# Fitting a helical minibinder to pyridoxamine 5'-phosphate oxidase

The chosen site on pyridoxamine 5'-phosphate oxidase from Chloroflexota posed a problem of mixed chemistry. Aromatic rings and aliphatic side chains lay among charged groups and backbone hydrogen-bonding sites, so a binder had to cover nonpolar surface without stranding polar atoms. All structures and binding outcomes described here were computed, and none was tested by experiment.

Target sequence: MNDNPRLQTERNIWLATTRPNGKPHLIPIWFVWVEERFYICTGGDSVKVKNLMANPRASVALEDGNRPLIAECTVRFVEKPFPEAVVQTFIDKFDWDIRNDSSYGALVELAPEKWLSWQSG

Starting binder sequence: NEEIRKLKREIRKVRRVLRRYMRRMRKLQHQLEDKLEELQAVDDPDGEEAQNLKAEIAEILKKMAKNDKKFNKVDVVYKKLKQQLDNLEGDDDQ

In silico complex, binder last:
Amino acid sequence: MNDNPRLQTERNIWLATTRPNGKPHLIPIWFVWVEERFYICTGGDSVKVKNLMANPRASVALEDGNRPLIAECTVRFVEKPFPEAVVQTFIDKFDWDIRNDSSYGALVELAPEKWLSWQSG
Amino acid sequence: NEEIRKLKREIRKVRRVLRRYMRRMRKLQHQLEDKLEELQAVDDPDGEEAQNLKAEIAEILKKMAKNDKKFNKVDVVYKKLKQQLDNLEGDDDQ
């Protein structure tokens, strides 16, 4: 379980996905952390969504490489109606009601399987 | 308690300003995401189309930085007001 406060306060992850031809794709994107999952909301026709439909594996990292917080994740697409806790967290963090944004209608859940954090001891 | 009520009203006003800047930031973030996807789709990364998209992205980033500065200034005020409220409500726990 990861209760690092950066997961609540930081706006961006770097999201790594794989294109169908194997070429990597890496972009920054806003996220929320809810019930041990990352969530992003983005365009349904975007490159990242196409990549994740073909290969539902992703890696994410927070921005500060001097304090690395990295997760290897599996992905699923969340069907409507969206979970209330996730919707409320997007409203609280970004003043963004994702239910009402048809241009950005894909809600993606990234479930960490492995944390690549540097720990001493 | 009138002092607490006045402080809560002030906090609510300042929070509305923060929300306005956050909505503006969200619109800018959506524009940035769209332009980054357009740039990634360009065949010639050194061509005129790519250079025009890079210029558009630079303008969006400049607006985001300006908006974030305004947000951060108001956020300092908000945090001070929240601390004052916490102090008053902590005193009421006696």

The 94-residue binder presented mainly its first helix to the target. Each design carried three mutations and was compared with the template, the best design up to that point. Mutated residues always belong to the binder, and lie in helix 1 unless stated otherwise.

## The contacts with target Phe94, Asp95 and Trp96

The first design combined Arg19 to Glu, Met22 to Glu and Asp34 to Met, and was a far poorer predicted binder. In the template, Arg19 lay against target Asp95, Met22 rested on target Phe94, and Asp34 hydrogen-bonded to target Tyr104. The variant could not be placed reliably. Carboxylates beside an acidic residue and an aromatic ring were plausibly unwelcome, as was the loss of the hydrogen bond.

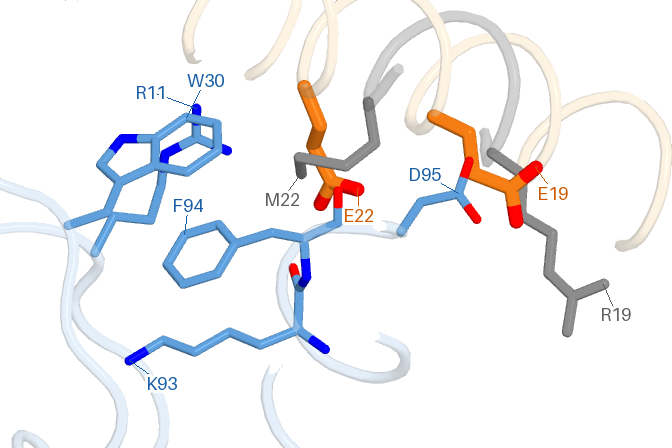
Met22 to Glu and Arg19 to Glu near target Phe94 and Asp95, with old side chains in gray, new ones in orange and target residues in blue. Only one of the repeated predictions is pictured each time, with dashes for its possible hydrogen bonds; a bond that most other predictions lack is treated as absent in the text.

With Arg19 to Ala, Arg23 to Pro and, in helix 2, Asp68 to Gly, predicted binding was reduced. Both arginines had touched target Asp95, Arg23 through a salt bridge, while Asp68 had paired with target Arg11. No dependable pose emerged. Besides removing these charges, the design introduced proline and glycine, both of which tend to destabilize helices.

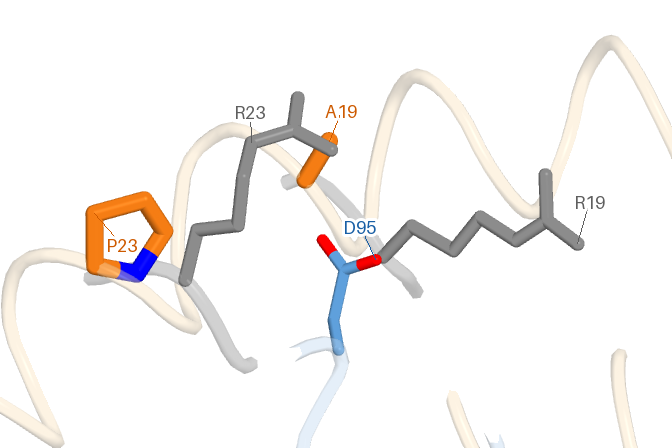
Arg19 to Ala and Arg23 to Pro beside target Asp95.

Arg23 to Asn, Arg26 to Val and His30 to Tyr together were expected to reduce affinity sharply. Arg26 had lain against target Trp30 and Trp96 and hydrogen-bonded to the backbone of Asp95, while His30 had contacted target Trp96 and Tyr104. The new arrangement was uncertain, but valine could supply neither the reach nor the donor groups of arginine, and Asn23 could not form a salt bridge.

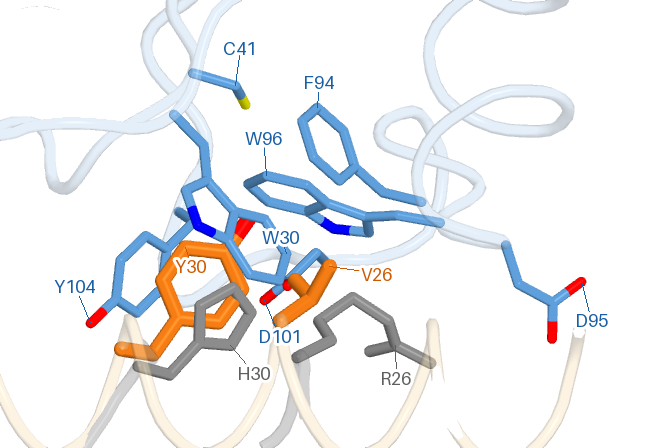
Arg26 to Val and His30 to Tyr, laid onto the template's pose, near target Trp30, Asp95, Trp96 and Tyr104.

## The middle of helix 1 and its flanks

A design carrying Gln29 to Phe, Glu33 to Trp and Gln40 to Ile was a much poorer predicted binder. Gln29 had rested on target Trp30, Glu33 had bonded to target Thr42 and Lys48, and Gln40 had hydrogen-bonded to target His25. The variant found no well-defined position. Two large rings a helical turn apart may have crowded the interface.

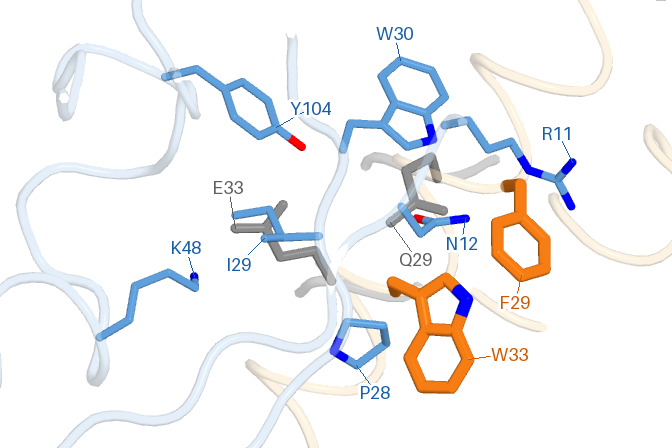
Glu33 to Trp and Gln29 to Phe near target Pro28, Trp30 and Lys48.

Predicted binding was essentially unchanged by Arg19 to Lys, Glu33 to Met and, in helix 2, Phe71 to Tyr. Lys19 preserved the contact with target Asp95, and Tyr71 only grazed target Arg11, as phenylalanine had. Met33 exchanged the hydrogen bond to target Thr42 and the salt bridge to Lys48 for contact with target Pro28, suggesting that those polar bonds were dispensable. The template was retained.

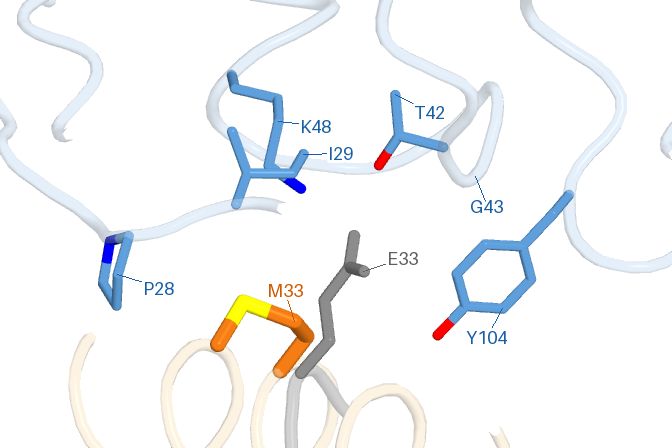
Glu33 to Met among target Pro28, Thr42 and Lys48.

The combination of Met22 to Leu, Arg23 to Asn and Asp34 to Asn greatly reduced predicted binding. These residues had engaged target Phe94, Asp95 and Tyr104, respectively, and the model gave no trustworthy pose without them. Leu22 and Asn34 were conservative replacements, but branching or a lost charge may have mattered, and the Arg23 salt bridge was again impossible.

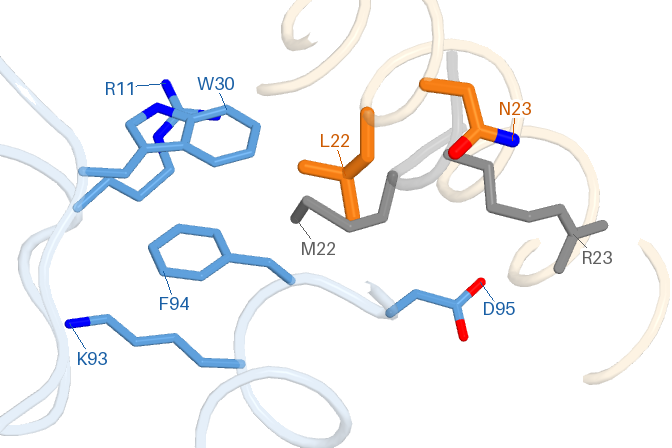
Met22 to Leu and Arg23 to Asn near target Phe94 and Asp95.

Arg19 to Trp, Glu33 to Lys and Gln40 to His also made a far poorer predicted binder. The template's contacts with target Asp95, Thr42, Lys48 and His25 could not be followed into the variant, whose placement was unclear. Lysine at 33 would have faced target Lys48, so repulsion was one possible cause.

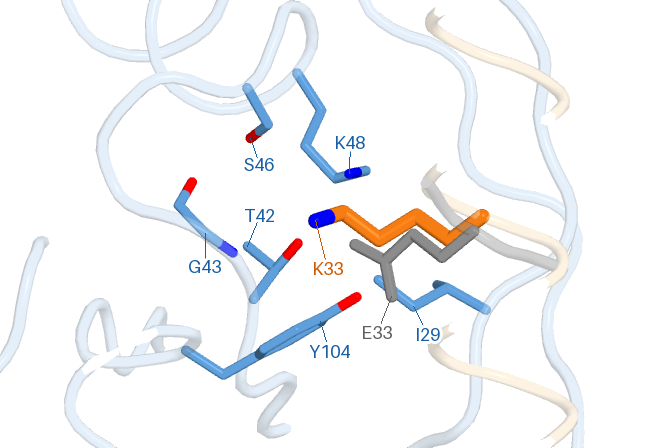
Glu33 to Lys, laid onto the template's pose, near target Thr42 and Lys48.

Met22 to Phe, Gln29 to Asn and Asp34 to Glu were expected to reduce affinity. The original side chains had met target Phe94, Trp30 and Tyr104, respectively. Each replacement kept the general chemistry but altered length or shape, which may have spoiled the fit, although no reliable pose was available to show this.

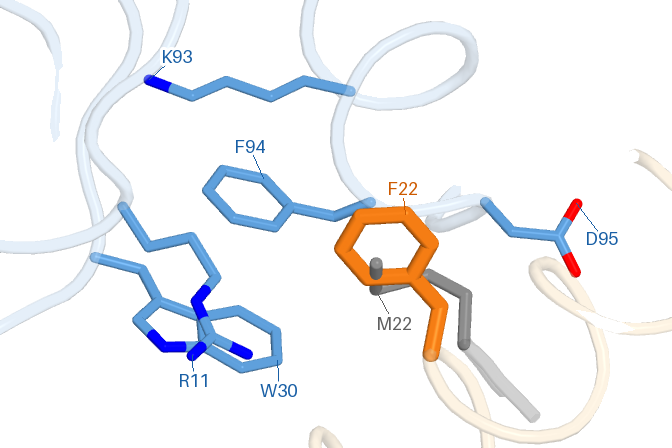
Met22 to Phe near target Trp30 and Phe94.

## The His25 strand and the Tyr104 loop of the target

His30 to Phe, Gln40 to Tyr and, in helix 2, Glu89 to Gln produced a far better predicted binder. Gln40 had offered only a hydrogen bond to target His25, whereas Tyr40 lay against target Arg19, His25, Leu26 and Ile27 and hydrogen-bonded to the Leu26 backbone. Phe30 stayed against target Trp96 and Tyr104, though the backbone hydrogen bond to Tyr104 was lost. Binder Arg26 gained a hydrogen bond to the backbone of target Phe94, and position 89 made no steady contact in either form.

Broader coverage by Tyr40 and a more hydrophobic ring at 30 were both plausible contributors, but their effects were not separated. This design became the template, carrying all three mutations forward.

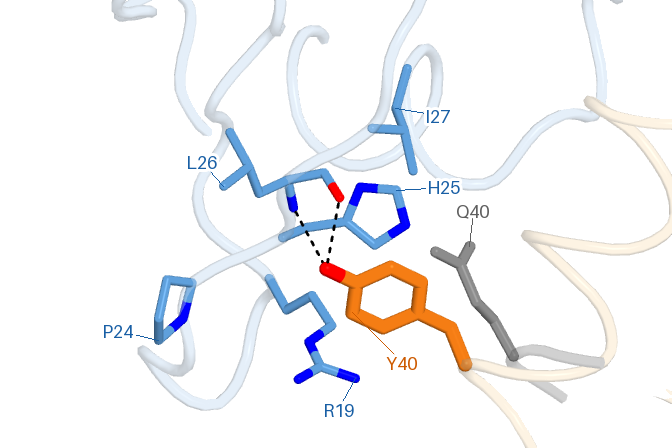
Gln40 to Tyr beside target Arg19, His25, Leu26 and Ile27.

On the new template, Met25 to Ile, Asp34 to Lys and Leu36 to Phe reduced predicted binding. Ile25 still touched target Trp30. However, Lys34 lost the aspartate's hydrogen bond and packing with target Tyr104, Phe36 lost the leucine's contact with target Pro28, and binder Tyr40 no longer rested on target Leu26. The longer and bulkier side chains apparently fitted less well.

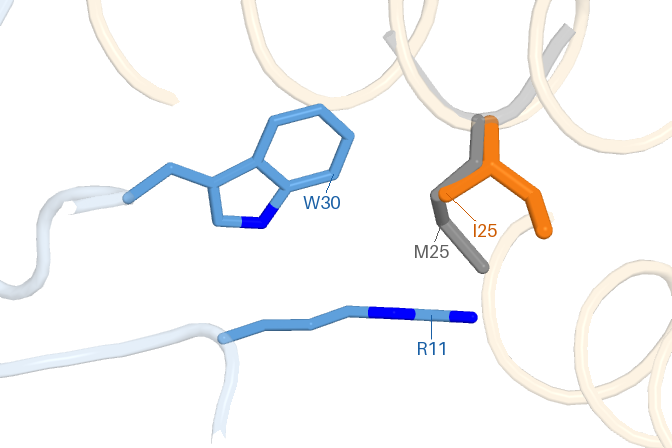
Met25 to Ile near target Arg11 and Trp30.

Affinity was expected to fall steeply with Phe30 to Tyr, Leu36 to Ile and Glu37 to Ile. Phe30 had contacted target Trp96 and Tyr104, and Leu36 target Pro28. Glu37 had touched target Ser46 and Val47, hydrogen-bonded to the Val47 backbone and formed a salt bridge with target Lys48. Isoleucine could replace neither polar bond, a possible reason why the variant had no convincing pose.

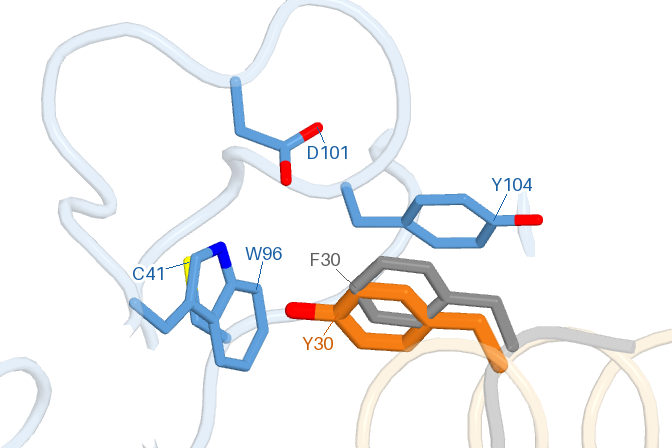
Phe30 to Tyr, laid onto the template's pose, near target Trp96 and Tyr104.

Met25 to Leu, Glu33 to Gln and Tyr40 to Thr left predicted binding about the same. Leu25 reached target Arg11 as well as Trp30, and Gln33 traded its contacts with target Thr42 and Lys48 for a hydrogen bond to the Pro28 backbone. Thr40 touched only target Val47, giving up the tyrosine's broad patch. Elsewhere, binder Phe30 gained a backbone hydrogen bond to target Tyr104, while binder Arg19 lost contact with target Asp95 and Gln29 lost a hydrogen bond to target Trp30.

Gains may have offset losses, so tyrosine at 40 was not indispensable in every setting. The template stayed in place.

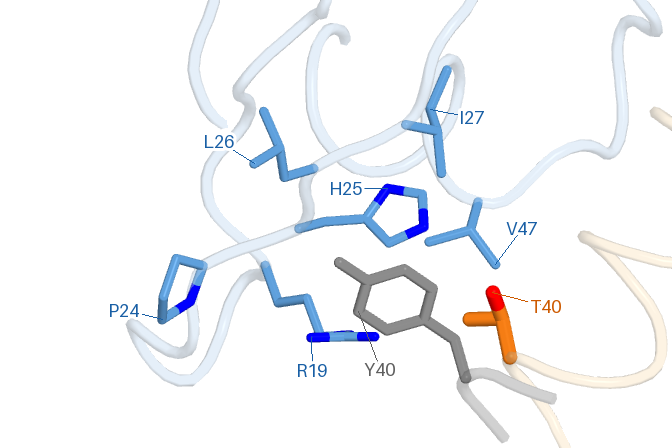
Tyr40 to Thr near target His25, Leu26, Ile27 and Val47.

## The aromatic patch around target Trp30

The design with Met22 to Ile, Arg23 to Gln and Phe30 to Pro was a much poorer predicted binder. Met22 had spanned target Trp30 and Phe94, and Arg23 had paired with target Asp95. No pose could be assigned with confidence. Proline probably distorted the helix, besides removing the ring that faced target Trp96 and Tyr104.

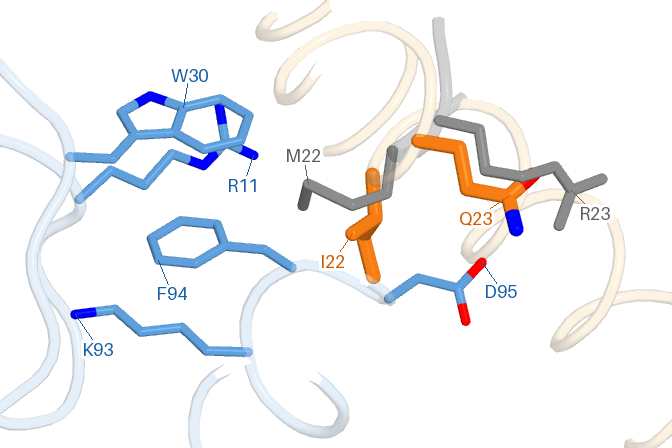
Met22 to Ile and Arg23 to Gln, laid onto the template's pose, near target Trp30, Phe94 and Asp95.

Predicted binding was greatly reduced by Met22 to Val, Gln29 to Ile and Asp34 to Glu. Here the binder adopted a different pose. Val22 touched target Trp30 and Trp96 instead of Trp30 and Phe94, and binder Ile29 met target Ile29, giving up the glutamine's packing and hydrogen bond with target Trp30. Glu34 had no lasting contact, which suggested that charge alone did not reproduce the fit of aspartate against target Tyr104.

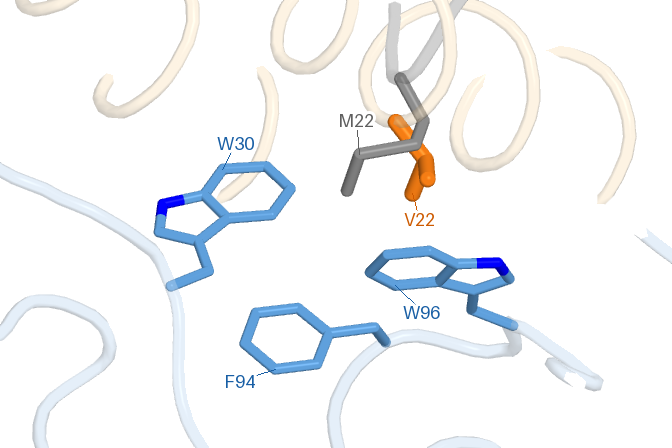
Met22 to Val near target Trp30, Phe94 and Trp96, with the old binder laid onto the new pose.

Arg23 to His, Phe30 to Lys and Tyr40 to Phe were expected to reduce affinity severely. Histidine was an unlikely substitute in the salt bridge to target Asp95, lysine offered no ring to target Trp96 and Tyr104, and phenylalanine lacked the tyrosine hydroxyl. The variant's position was unresolved, so the hydroxyl's own contribution remained unknown.

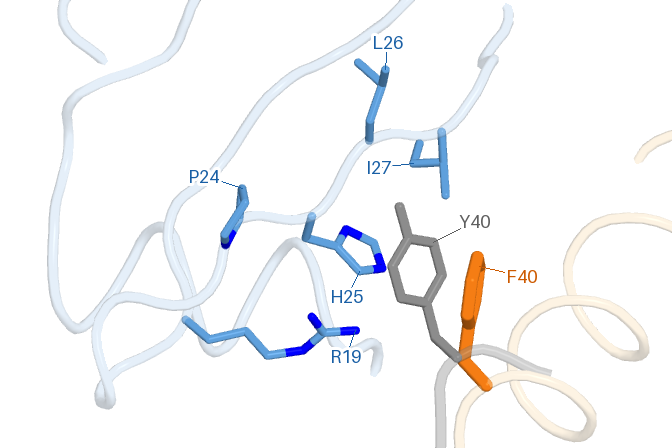
Tyr40 to Phe beside target Arg19, His25, Leu26 and Ile27.

A large drop in predicted binding also followed Phe30 to Asn, Asp34 to Leu and, in helix 2, Asp68 to Gly. Phe30 and Asp34 had both engaged target Tyr104, and Asp68 had formed the salt bridge to target Arg11. Weakening both attachments at once may explain why the binder could not be reliably positioned.

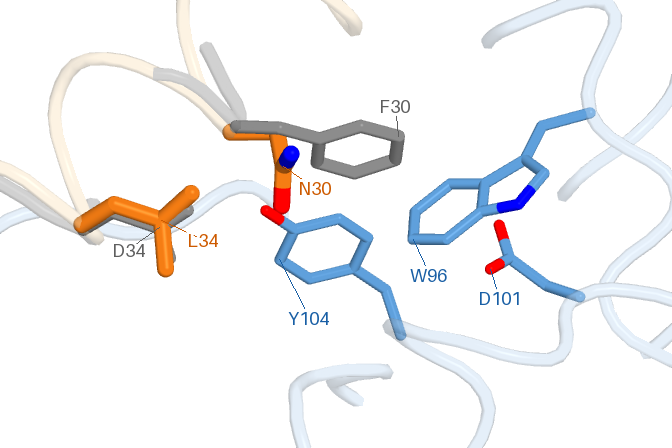
Phe30 to Asn and Asp34 to Leu, laid onto the template's pose, near target Trp96 and Tyr104.

## The target strand from His25 to Trp30

Gln29 to His, Leu32 to His and Glu33 to Val gave a better predicted binder. Glutamine had packed and hydrogen-bonded with target Trp30, whereas His29 lay against both target Ile29 and Trp30 and bonded to the Trp30 backbone. His32 brushed target Pro28, where leucine had made no steady contact. Val33 gave up the bonds to target Thr42 and Lys48 and only skimmed target Ile27, Pro28 and Lys48.

Nearby, binder Glu37 gained contact with target His25 but left Ser46, and Tyr40 added a backbone hydrogen bond to target Arg19. Binder Arg26 lost its bond to target Phe94, and Leu36 its contact with target Pro28. The fit of His29 and the removal of a costly-to-bury carboxylate may both have helped. With all three mutations, this design became the template.

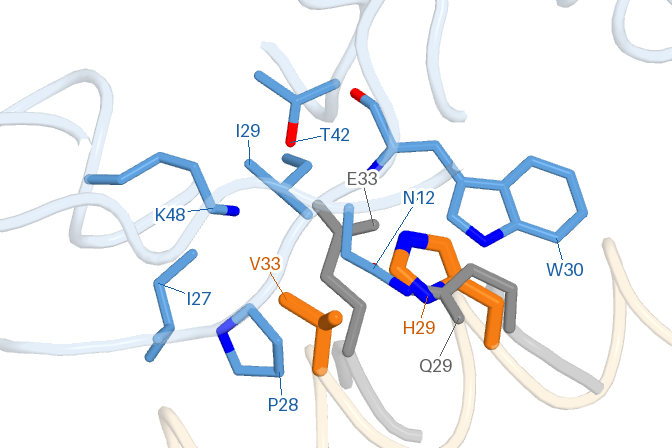
Gln29 to His and Glu33 to Val near target Pro28, Ile29, Trp30 and Lys48.

With His29 to Gln, Phe30 to Asn and Tyr40 to Gln, predicted binding was reduced. Gln29 kept only its packing with target Trp30, and Asn30 touched target Tyr104 but not Trp96. Gln40 hydrogen-bonded to target His25 and the Leu26 backbone, but lost the tyrosine's packing and the bond to target Arg19. Binder Arg26 lost its hydrogen bond to target Asp95, although Arg23 gained packing there, and Leu36 shifted from target Ile27 to Pro28. Smaller amides apparently did not make up for the surface the rings had covered.

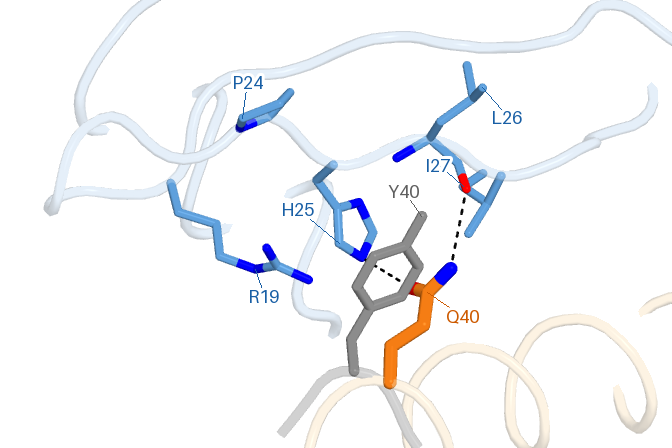
Tyr40 to Gln beside target Arg19, His25, Leu26 and Ile27.

## What the site favored

The best design overall carried Gln29 to His, His30 to Phe, Leu32 to His, Glu33 to Val, Gln40 to Tyr and Glu89 to Gln. It was a far better predicted binder than the start, and its interface was modelled with confidence.

Final binder sequence: NEEIRKLKREIRKVRRVLRRYMRRMRKLHFQHVDKLEELYAVDDPDGEEAQNLKAEIAEILKKMAKNDKKFNKVDVVYKKLKQQLDNLQGDDDQ

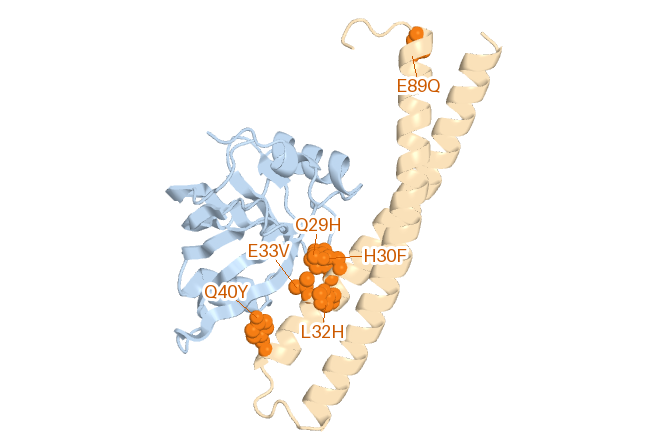
The final complex, with the target in pale blue, the binder in pale orange and side chains that differ from the start as orange spheres.

Because mutations always came in groups, the preferences at single positions were inferences. The predictions favored three rings along helix 1: histidine at 29 against target Ile29 and Trp30, phenylalanine at 30 against target Trp96 and Tyr104, and tyrosine at 40 over target Arg19 and His25 to Ile27. Methionine at 22, a hydrophobic residue at 25 and leucine at 36 completed the nonpolar face.

They also favored keeping the binder's charged anchors: Arg23 and Arg26 at target Asp95, preferably with a basic residue at 19, Asp34 at target Tyr104, Glu37 at target Val47 and Lys48, and Asp68 at target Arg11. Position 33 accepted neutral side chains of modest size and did not need its salt bridge.

The changes to avoid were those found in poorer predicted binders: proline or glycine in the helices, tryptophan or lysine at 33, tyrosine or a nonaromatic residue at 30, and even conservative replacements of Met22, Arg23 or Asp34.